# A nanobody against Paucilactobacillus acetyl-CoA carboxylase

A phenylalanine lies in a loop just beyond an acidic helix, offering its ring to a binder. It belongs to our target, acetyl-CoA carboxylase from Paucilactobacillus, possibly a single domain of the enzyme. All structures and binding outcomes here are predicted, and none is measured.

Target: MIETVKQASELIIERLDKAFKPKLHHRYQLMVVDNVYDQTYNFFLDIWHQHNRRRSIPLHSVVTYELQFLEQVINQITANTNLTIVYINFHQQRWPLSQRIIYGRTLDVNKQRKS

Starting nanobody: QVQLQESGGGLVMTGGSLRLSCAVSGRTSSVAAVAWFRQAPGKEREFVSGMRWLTDRTYSADSVKDRFTISRDKTKNTVYLQMNSLKPEDTAVYYCAAITKFDFGSYDLPDAYNYWGQGTQVTVSS

Modelled complex:
Amino acid sequence: MIETVKQASELIIERLDKAFKPKLHHRYQLMVVDNVYDQTYNFFLDIWHQHNRRRSIPLHSVVTYELQFLEQVINQITANTNLTIVYINFHQQRWPLSQRIIYGRTLDVNKQRKS
Amino acid sequence: QVQLQESGGGLVMTGGSLRLSCAVSGRTSSVAAVAWFRQAPGKEREFVSGMRWLTDRTYSADSVKDRFTISRDKTKNTVYLQMNSLKPEDTAVYYCAAITKFDFGSYDLPDAYNYWGQGTQVTVSS
């Protein structure tokens, strides 16, 4: 089965909205991890509530391991949603369509392989 | 380039119900969410209830979430606010507003919304 950009983006948006709790002191961000070991792009919703530790809720794993496909998924998500997106282990790769550099956090690649 | 027009306000007795309508026109494909705000005399605008355009997920202020329901008619691009069990403190001018990029952190702030209707008066009497 081949997942489309529309299918991936709509599933992620639906799961984002389902997790949305309209209460004060909640903070949200989307975390996108380049899992080179499994060759997937993994999407998580990070939630902070007051003084609690950050929770990460898995949203979806994109198994089409192509950066252009991921860029299209991200573009569909951000078309009408303003959400901080944190990119993990992209190592300043460049988006194929926009040619912008992917700024984000870098984790030890060896630690990624053990997960 | 989004236009909003409210209707359905009026005078109603305590415990009664009203249904407000918000007609959304223009470039409706750019709308990310529509929300209702209200403003009582001498007070600031406050969030009442909102709806994500893409997913139809709804969110409401705690003070009204058991009594007010937001919905829409996709064929008419019309958003409704069903207000039940009305109280005198619900008396206000009700506004619908639209935003083109939804933000989970500011969904309840009037300043986050790009487009506004002119408002409709709701008066709840004893």

Numbering is sequential along each chain rather than by an antibody scheme. The phenylalanine is target F20. The binder's CDR2 lies along the helix carrying target I13, E14 and D17, while its CDR3 reaches F20, P22 and the stretch from T78 to L83.

Each step mutates the reference, the best design so far. Mutated positions are always the binder's, and the residues they touch are the target's.

## Step 1: L to Q at position 54, R to K at 57, F to I at 102

L54 rests on target I13. R57 pairs with E14 and lies against D17 and K18. F102 touches F20, and its backbone hydrogen-bonds to those of N80 and N82.

This form is predicted to perform far worse than the reference. It has no reliable docked position, so the three mutations cannot be judged separately.

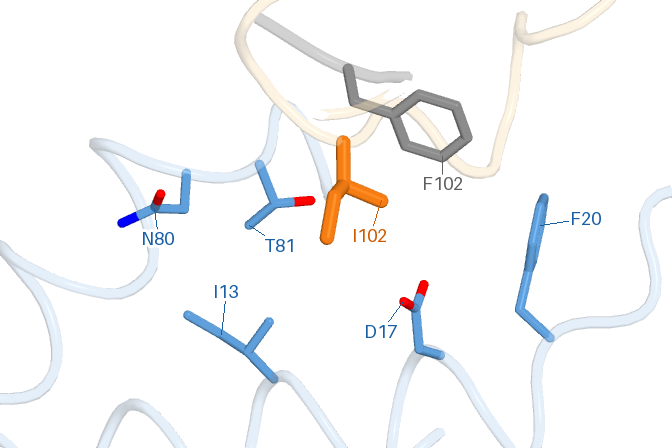
F to I at position 102 near target F20 and N80, with the old side chain gray, the new one orange and target residues blue. Dashes in these pictures mark polar contacts in a single prediction; the text follows the consensus of the predictions, so the two can differ.

## Step 2: T to P at position 100, Y to R at 107

T100 grazes target A79 and N80. Y107 lies against F20 and P22 and hydrogen-bonds to the P22 backbone.

The computed effect on binding is a reduction. P100 remains marginal, R107 only brushes the loop, and binder Y59 and F102 lose their contacts there. Removing the ring may loosen an aromatic cluster, though proline could also contribute.

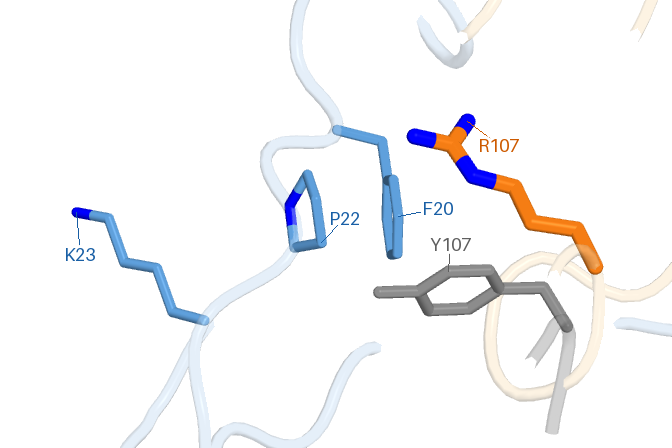
Y to R at position 107, with target F20, P22 and K23.

## Step 3: T to V at position 100, F to Y at 104

T100 has only its glancing contacts, whereas F104 nestles among target L16, F20, Y28 and L83.

Following these mutations, the binder is predicted to bind far more tightly, and both enter the reference. V100 stays peripheral. Y104 keeps the ring's contacts, adds T81 and hydrogen-bonds to D17. A hydroxyl reaching an acid beside a hydrophobic pocket is the likelier explanation, but neither mutation is tested alone.

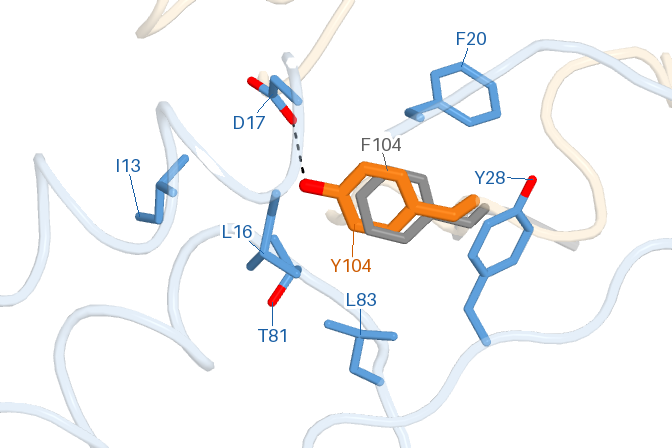
F to Y at position 104, with target L16, D17, F20, Y28 and L83.

## Step 4: T to L at position 55

T55 touches target I13, E14 and D17 and hydrogen-bonds to D17.

Given this mutation, we would expect greatly diminished binding. L55 still touches I13 and E14 but loses D17, and binder R57 loses its salt bridge to E14. This acidic surface probably needs a polar partner, which leucine cannot be.

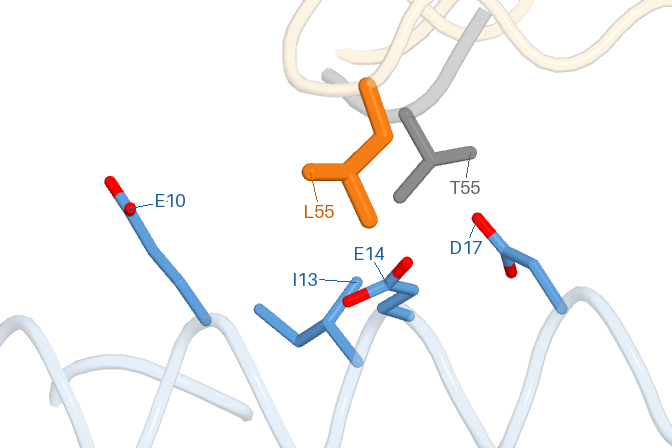
T to L at position 55, with target I13, E14 and D17.

## Step 5: L to W at position 54, F to T at 102, Y to L at 107

L54 contacts target I13, F102 contacts F20 and the N80 and N82 backbone, and Y107 covers F20 and P22.

The triple mutant performs far worse than the reference in prediction, with no trustworthy complex. Losing two rings around F20 is a plausible cause, as is the bulk of tryptophan.

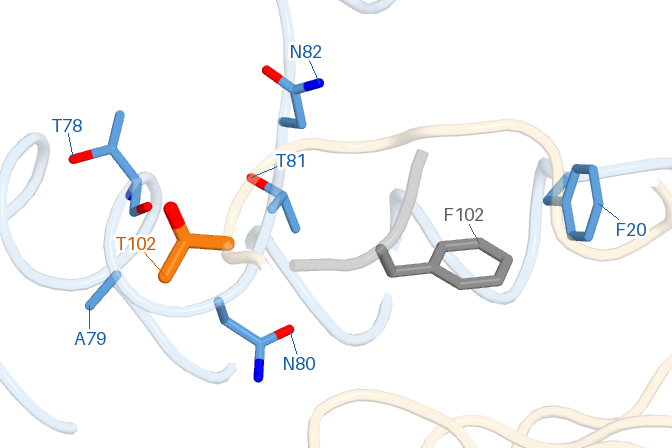
F to T at position 102, overlaid on the earlier pose near target F20, N80 and N82.

## Step 6: T to A at position 55, F to R at 102

T55 hydrogen-bonds to target D17, and F102 leans on F20.

The predicted effect is a large reduction in binding, and the binder's placement becomes uncertain. Alanine has no hydroxyl, and arginine brings charge to a nonpolar contact. Either could be responsible.

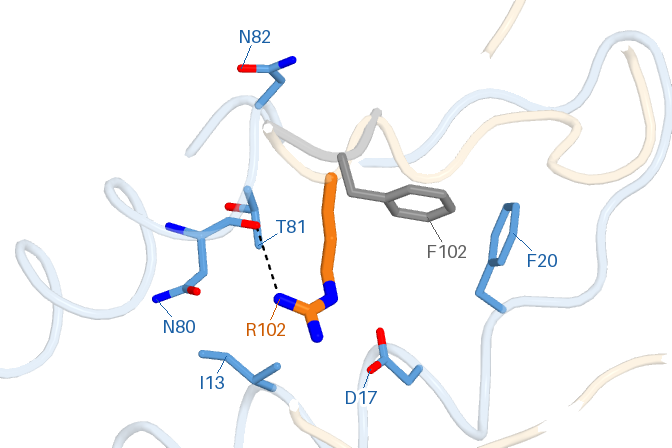
F to R at position 102, with target D17, F20 and N80.

## Step 7: K to I at position 101, D to G at 103

K101 hydrogen-bonds to the target T78 backbone and touches A79. D103 hydrogen-bonds to N82.

After these mutations, the binder is expected to bind less tightly. I101 lies against T81 and N82, while G103 scarcely reaches N82. Both hydrogen bonds disappear, and nonpolar packing seems a poor substitute along this polar edge.

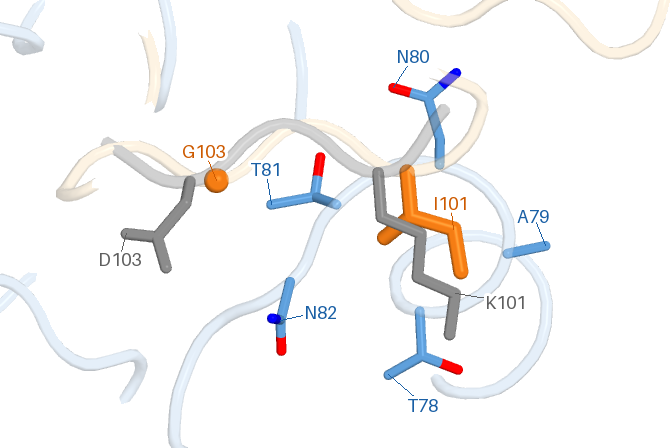
K to I at position 101 and D to G at 103, with target T78, T81 and N82.

## Step 8: R to Y at position 52, R to Q at 57

R52 forms a salt bridge with target D17 and a hydrogen bond with N80. R57 pairs with E14.

Given this pair, the model expects greatly diminished binding and finds no convincing pose. Two positive charges facing an acidic helix are gone, which probably matters, although their shares are unknown.

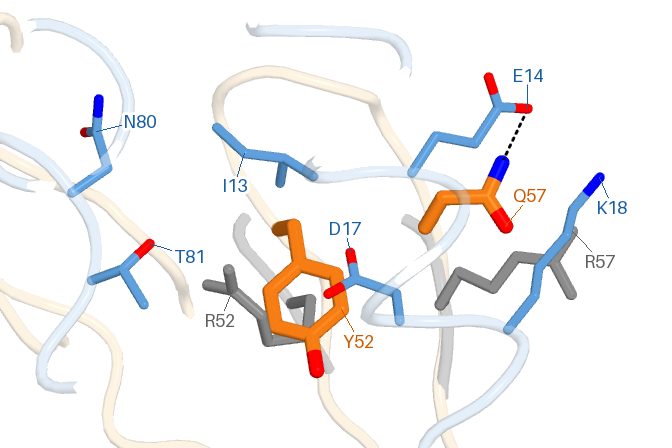
R to Y at position 52 and R to Q at 57, with target E14, D17 and N80.

## Step 9: F to S at position 102, Y to I at 104

F102 touches target F20. Y104 fills the neighboring pocket and bonds to D17.

This form is predicted to fare far worse than the reference, without a dependable binding position. The smaller side chains presumably leave too much of the hydrophobic patch uncovered.

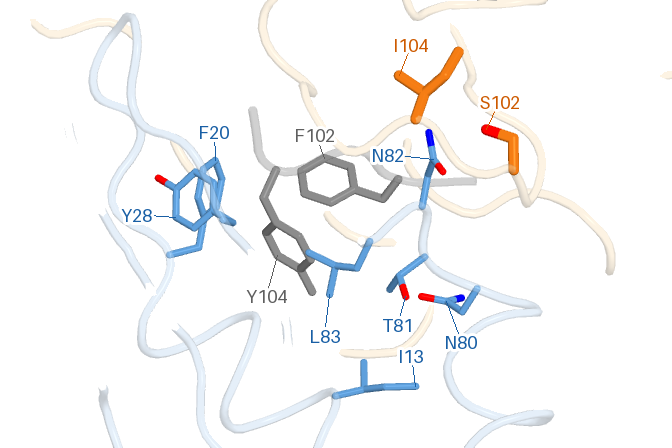
F to S at position 102 and Y to I at 104, overlaid on the earlier pose near target F20, Y28 and L83.

## Step 10: F to L at position 102, Y to P at 104, Y to W at 107

All three original rings touch target F20. Y104 also bonds to D17, and Y107 to the P22 backbone.

The modelled effect on binding is a reduction. L102 keeps only its backbone bond to N80. P104 touches L16, F20 and L83 but loses D17, Y28 and T81, and W107 makes no lasting contact. Hydrophobicity alone appears insufficient without the matching shape.

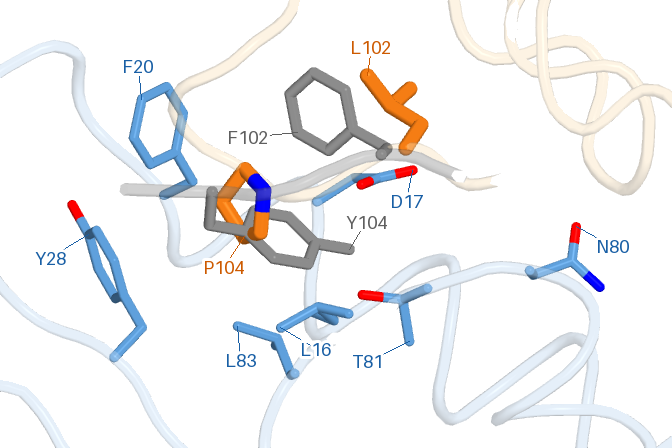
F to L at position 102 and Y to P at 104, with target L16, F20, N80 and L83.

## Step 11: Y to R at position 107

Y107 spans target F20 and P22 and bonds to the P22 backbone.

With this single mutation, the binder is predicted to bind less tightly. R107 retains only F20, and binder Y59 again loses F20 and P22. Arginine is thus unfavorable even without the proline of step 2, perhaps because Y107 helps hold Y59 in place.

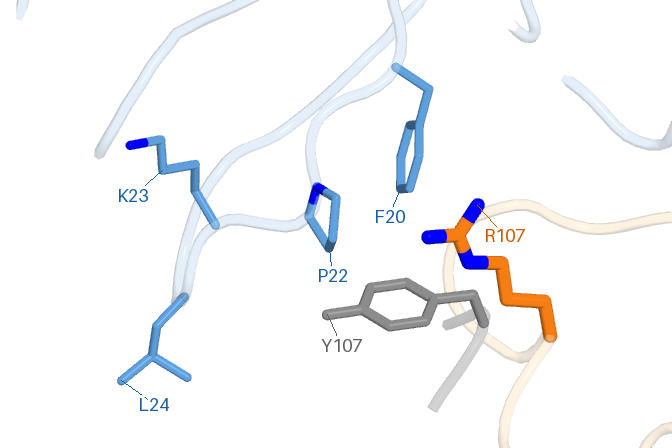
Y to R at position 107, with target F20, P22 and K23.

## Step 12: A to T at position 32, Y to F at 107

A32, in CDR1, grazes target N80. Y107 meets the F20 and P22 loop with both ring and hydroxyl.

Given these mutations, expected binding is diminished. T32 now rests on N80, and F107 keeps the ring contacts but loses the hydrogen bond. This suggests that the hydroxyl is useful, though threonine may share the cost.

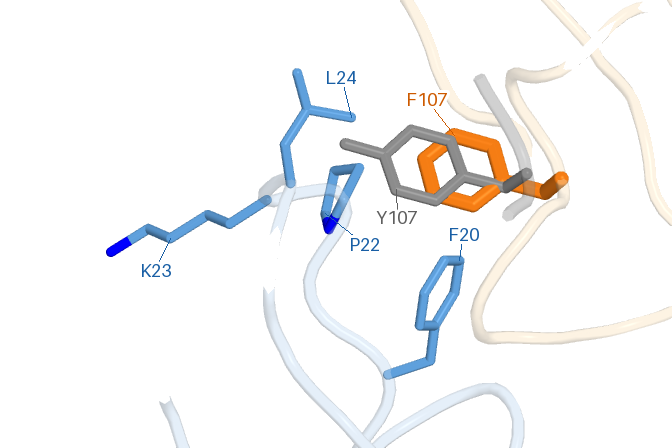
Y to F at position 107, with target F20 and P22.

## Step 13: T to D at position 55, F to L at 102, Y to D at 104

T55 and Y104 both hydrogen-bond to target D17, while F102 touches F20.

The predicted performance is far worse than the reference's, and no reliable complex emerges. Both new aspartates would likely repel D17, and one would place a charge in the hydrophobic pocket.

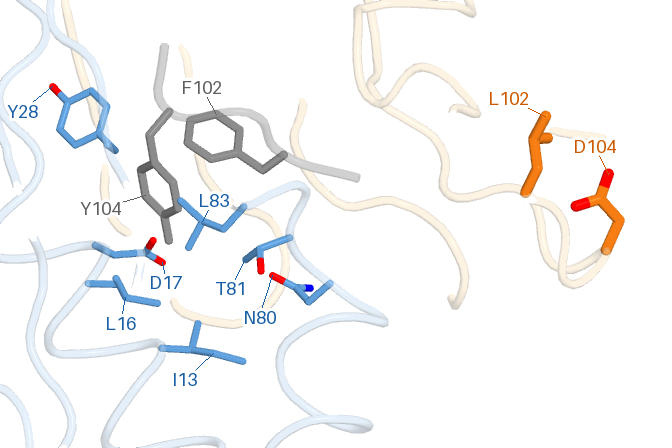
F to L at position 102 and Y to D at 104, overlaid on the earlier pose near target L16, D17 and L83.

## Step 14: I to V at position 99

I99, in CDR3, has no persistent contact with the target.

The computed effect on binding is an improvement, and V99 joins the reference. Valine makes no persistent contact either, so the interface does not explain the gain. An influence on loop shape is possible.

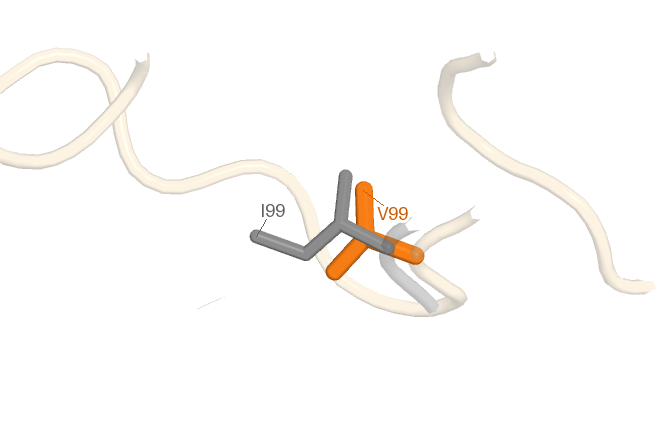
I to V at position 99, with no target residue near enough to draw.

## Step 15: D to N at position 103, Y to L at 104

D103 hydrogen-bonds to target N82. Y104 touches L16, D17, F20, Y28, T81 and L83 and bonds to D17.

Following these mutations, the binder is expected to bind far less tightly. N103 only brushes N82, and L104 keeps just F20. The largely vacated pocket is the likelier cause, with the lost N82 bond perhaps adding to it.

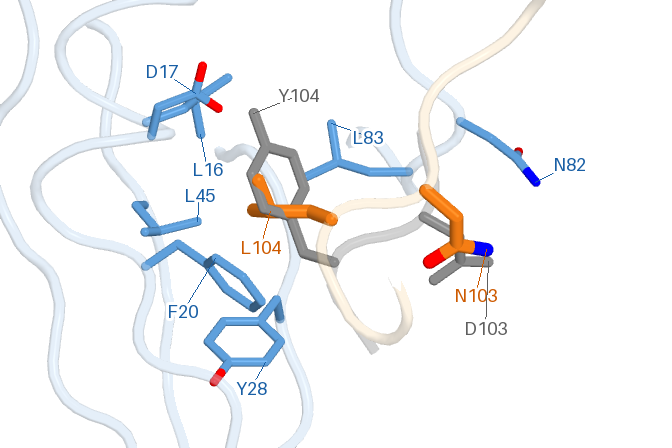
D to N at position 103 and Y to L at 104, with target D17, F20, Y28 and N82.

## Step 16: A to S at position 32, W to L at 53, A to V at 112

A32 now rests against target N80. Neither W53 nor A112 touches the target consistently.

Given these mutations, the model expects improved binding, and all three enter the reference. S32 adds a hydrogen bond to the N80 backbone, while L53 and V112 stay out of contact. The gain comes despite binder R57 losing its E14 salt bridge. Serine's bond may explain it, but indirect effects of the other two remain possible.

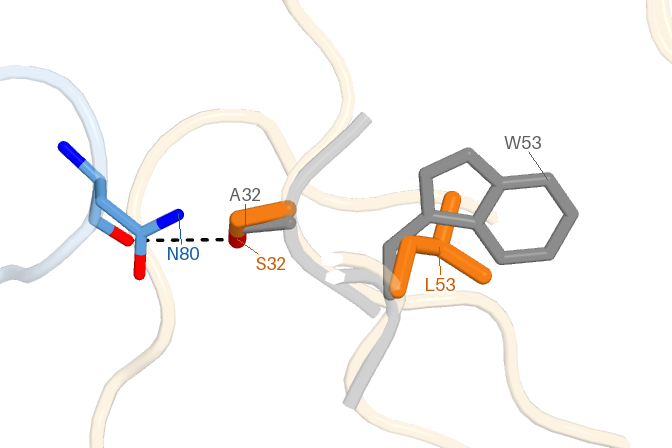
A to S at position 32 and W to L at 53, with target N80.

## Step 17: T to R at position 55

T55 sits against target I13, E14 and D17, hydrogen-bonding to D17.

This form is predicted to perform on a par with the reference, which keeps threonine. R55 gives up I13 and D17 but forms salt bridges with E10 and E14. Unlike leucine, it seems to repay the lost bond with other polar interactions.

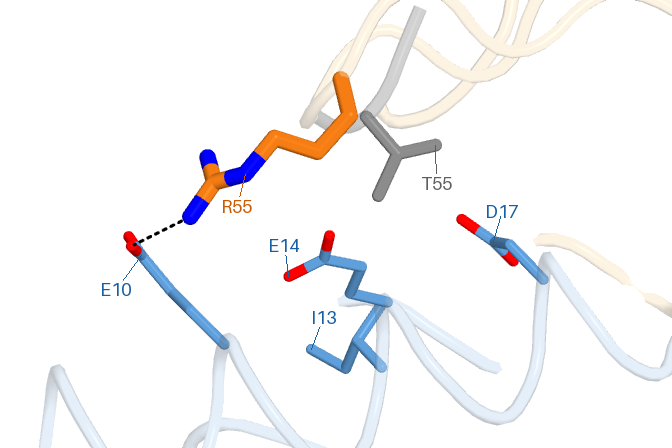
T to R at position 55, with target E10, E14 and D17.

## Step 18: Y to R at position 59

Y59, in CDR2, lies against target F20 and P22.

The predicted effect is a large reduction in binding. R59 keeps P22 but loses F20, and binder T55 slips off I13. As at position 107, a flexible, charged chain appears unable to replace a flat ring on this loop.

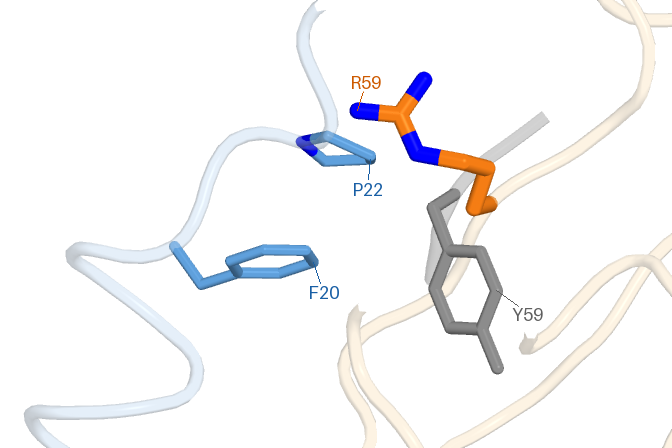
Y to R at position 59, with target F20 and P22.

## The resulting design

The overall best comes from step 16 and carries S32, L53, V99, V100, Y104 and V112. Its interface is confidently modelled, and its predicted binding is far better than that of the starting design.

Final nanobody: QVQLQESGGGLVMTGGSLRLSCAVSGRTSSVSAVAWFRQAPGKEREFVSGMRLLTDRTYSADSVKDRFTISRDKTKNTVYLQMNSLKPEDTAVYYCAAVVKFDYGSYDLPDVYNYWGQGTQVTVSS

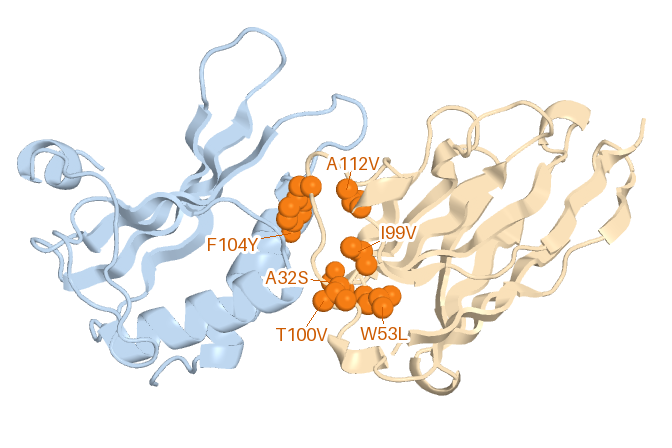
The final complex, with the target pale blue, the binder pale orange and side chains that differ from the start as orange spheres.

## What the target wants

The predictions favor aromatic rings around target F20, supplied by binder Y59, F102, Y104 and Y107. Tyrosine at 104 both fills the pocket lined by L16, Y28 and L83 and bonds to D17. Tyrosine at 107 adds a bond to the P22 backbone. Every design replacing F102 fares worse, although each also carries other mutations.

Along the acidic helix, they favor hydrogen-bond donors and positive charge: R52 and R57 retained, and threonine or arginine at 55. Along target T78 to N82, the preferred design uses polar S32, K101 and D103, together with the backbone of F102. Positions outside the interface, such as 99, can also help.

The predictions argue against arginine at 59 or 107, leucine at 55, and combinations that shrink the CDR3 rings, remove polar bonds or place acids near target D17.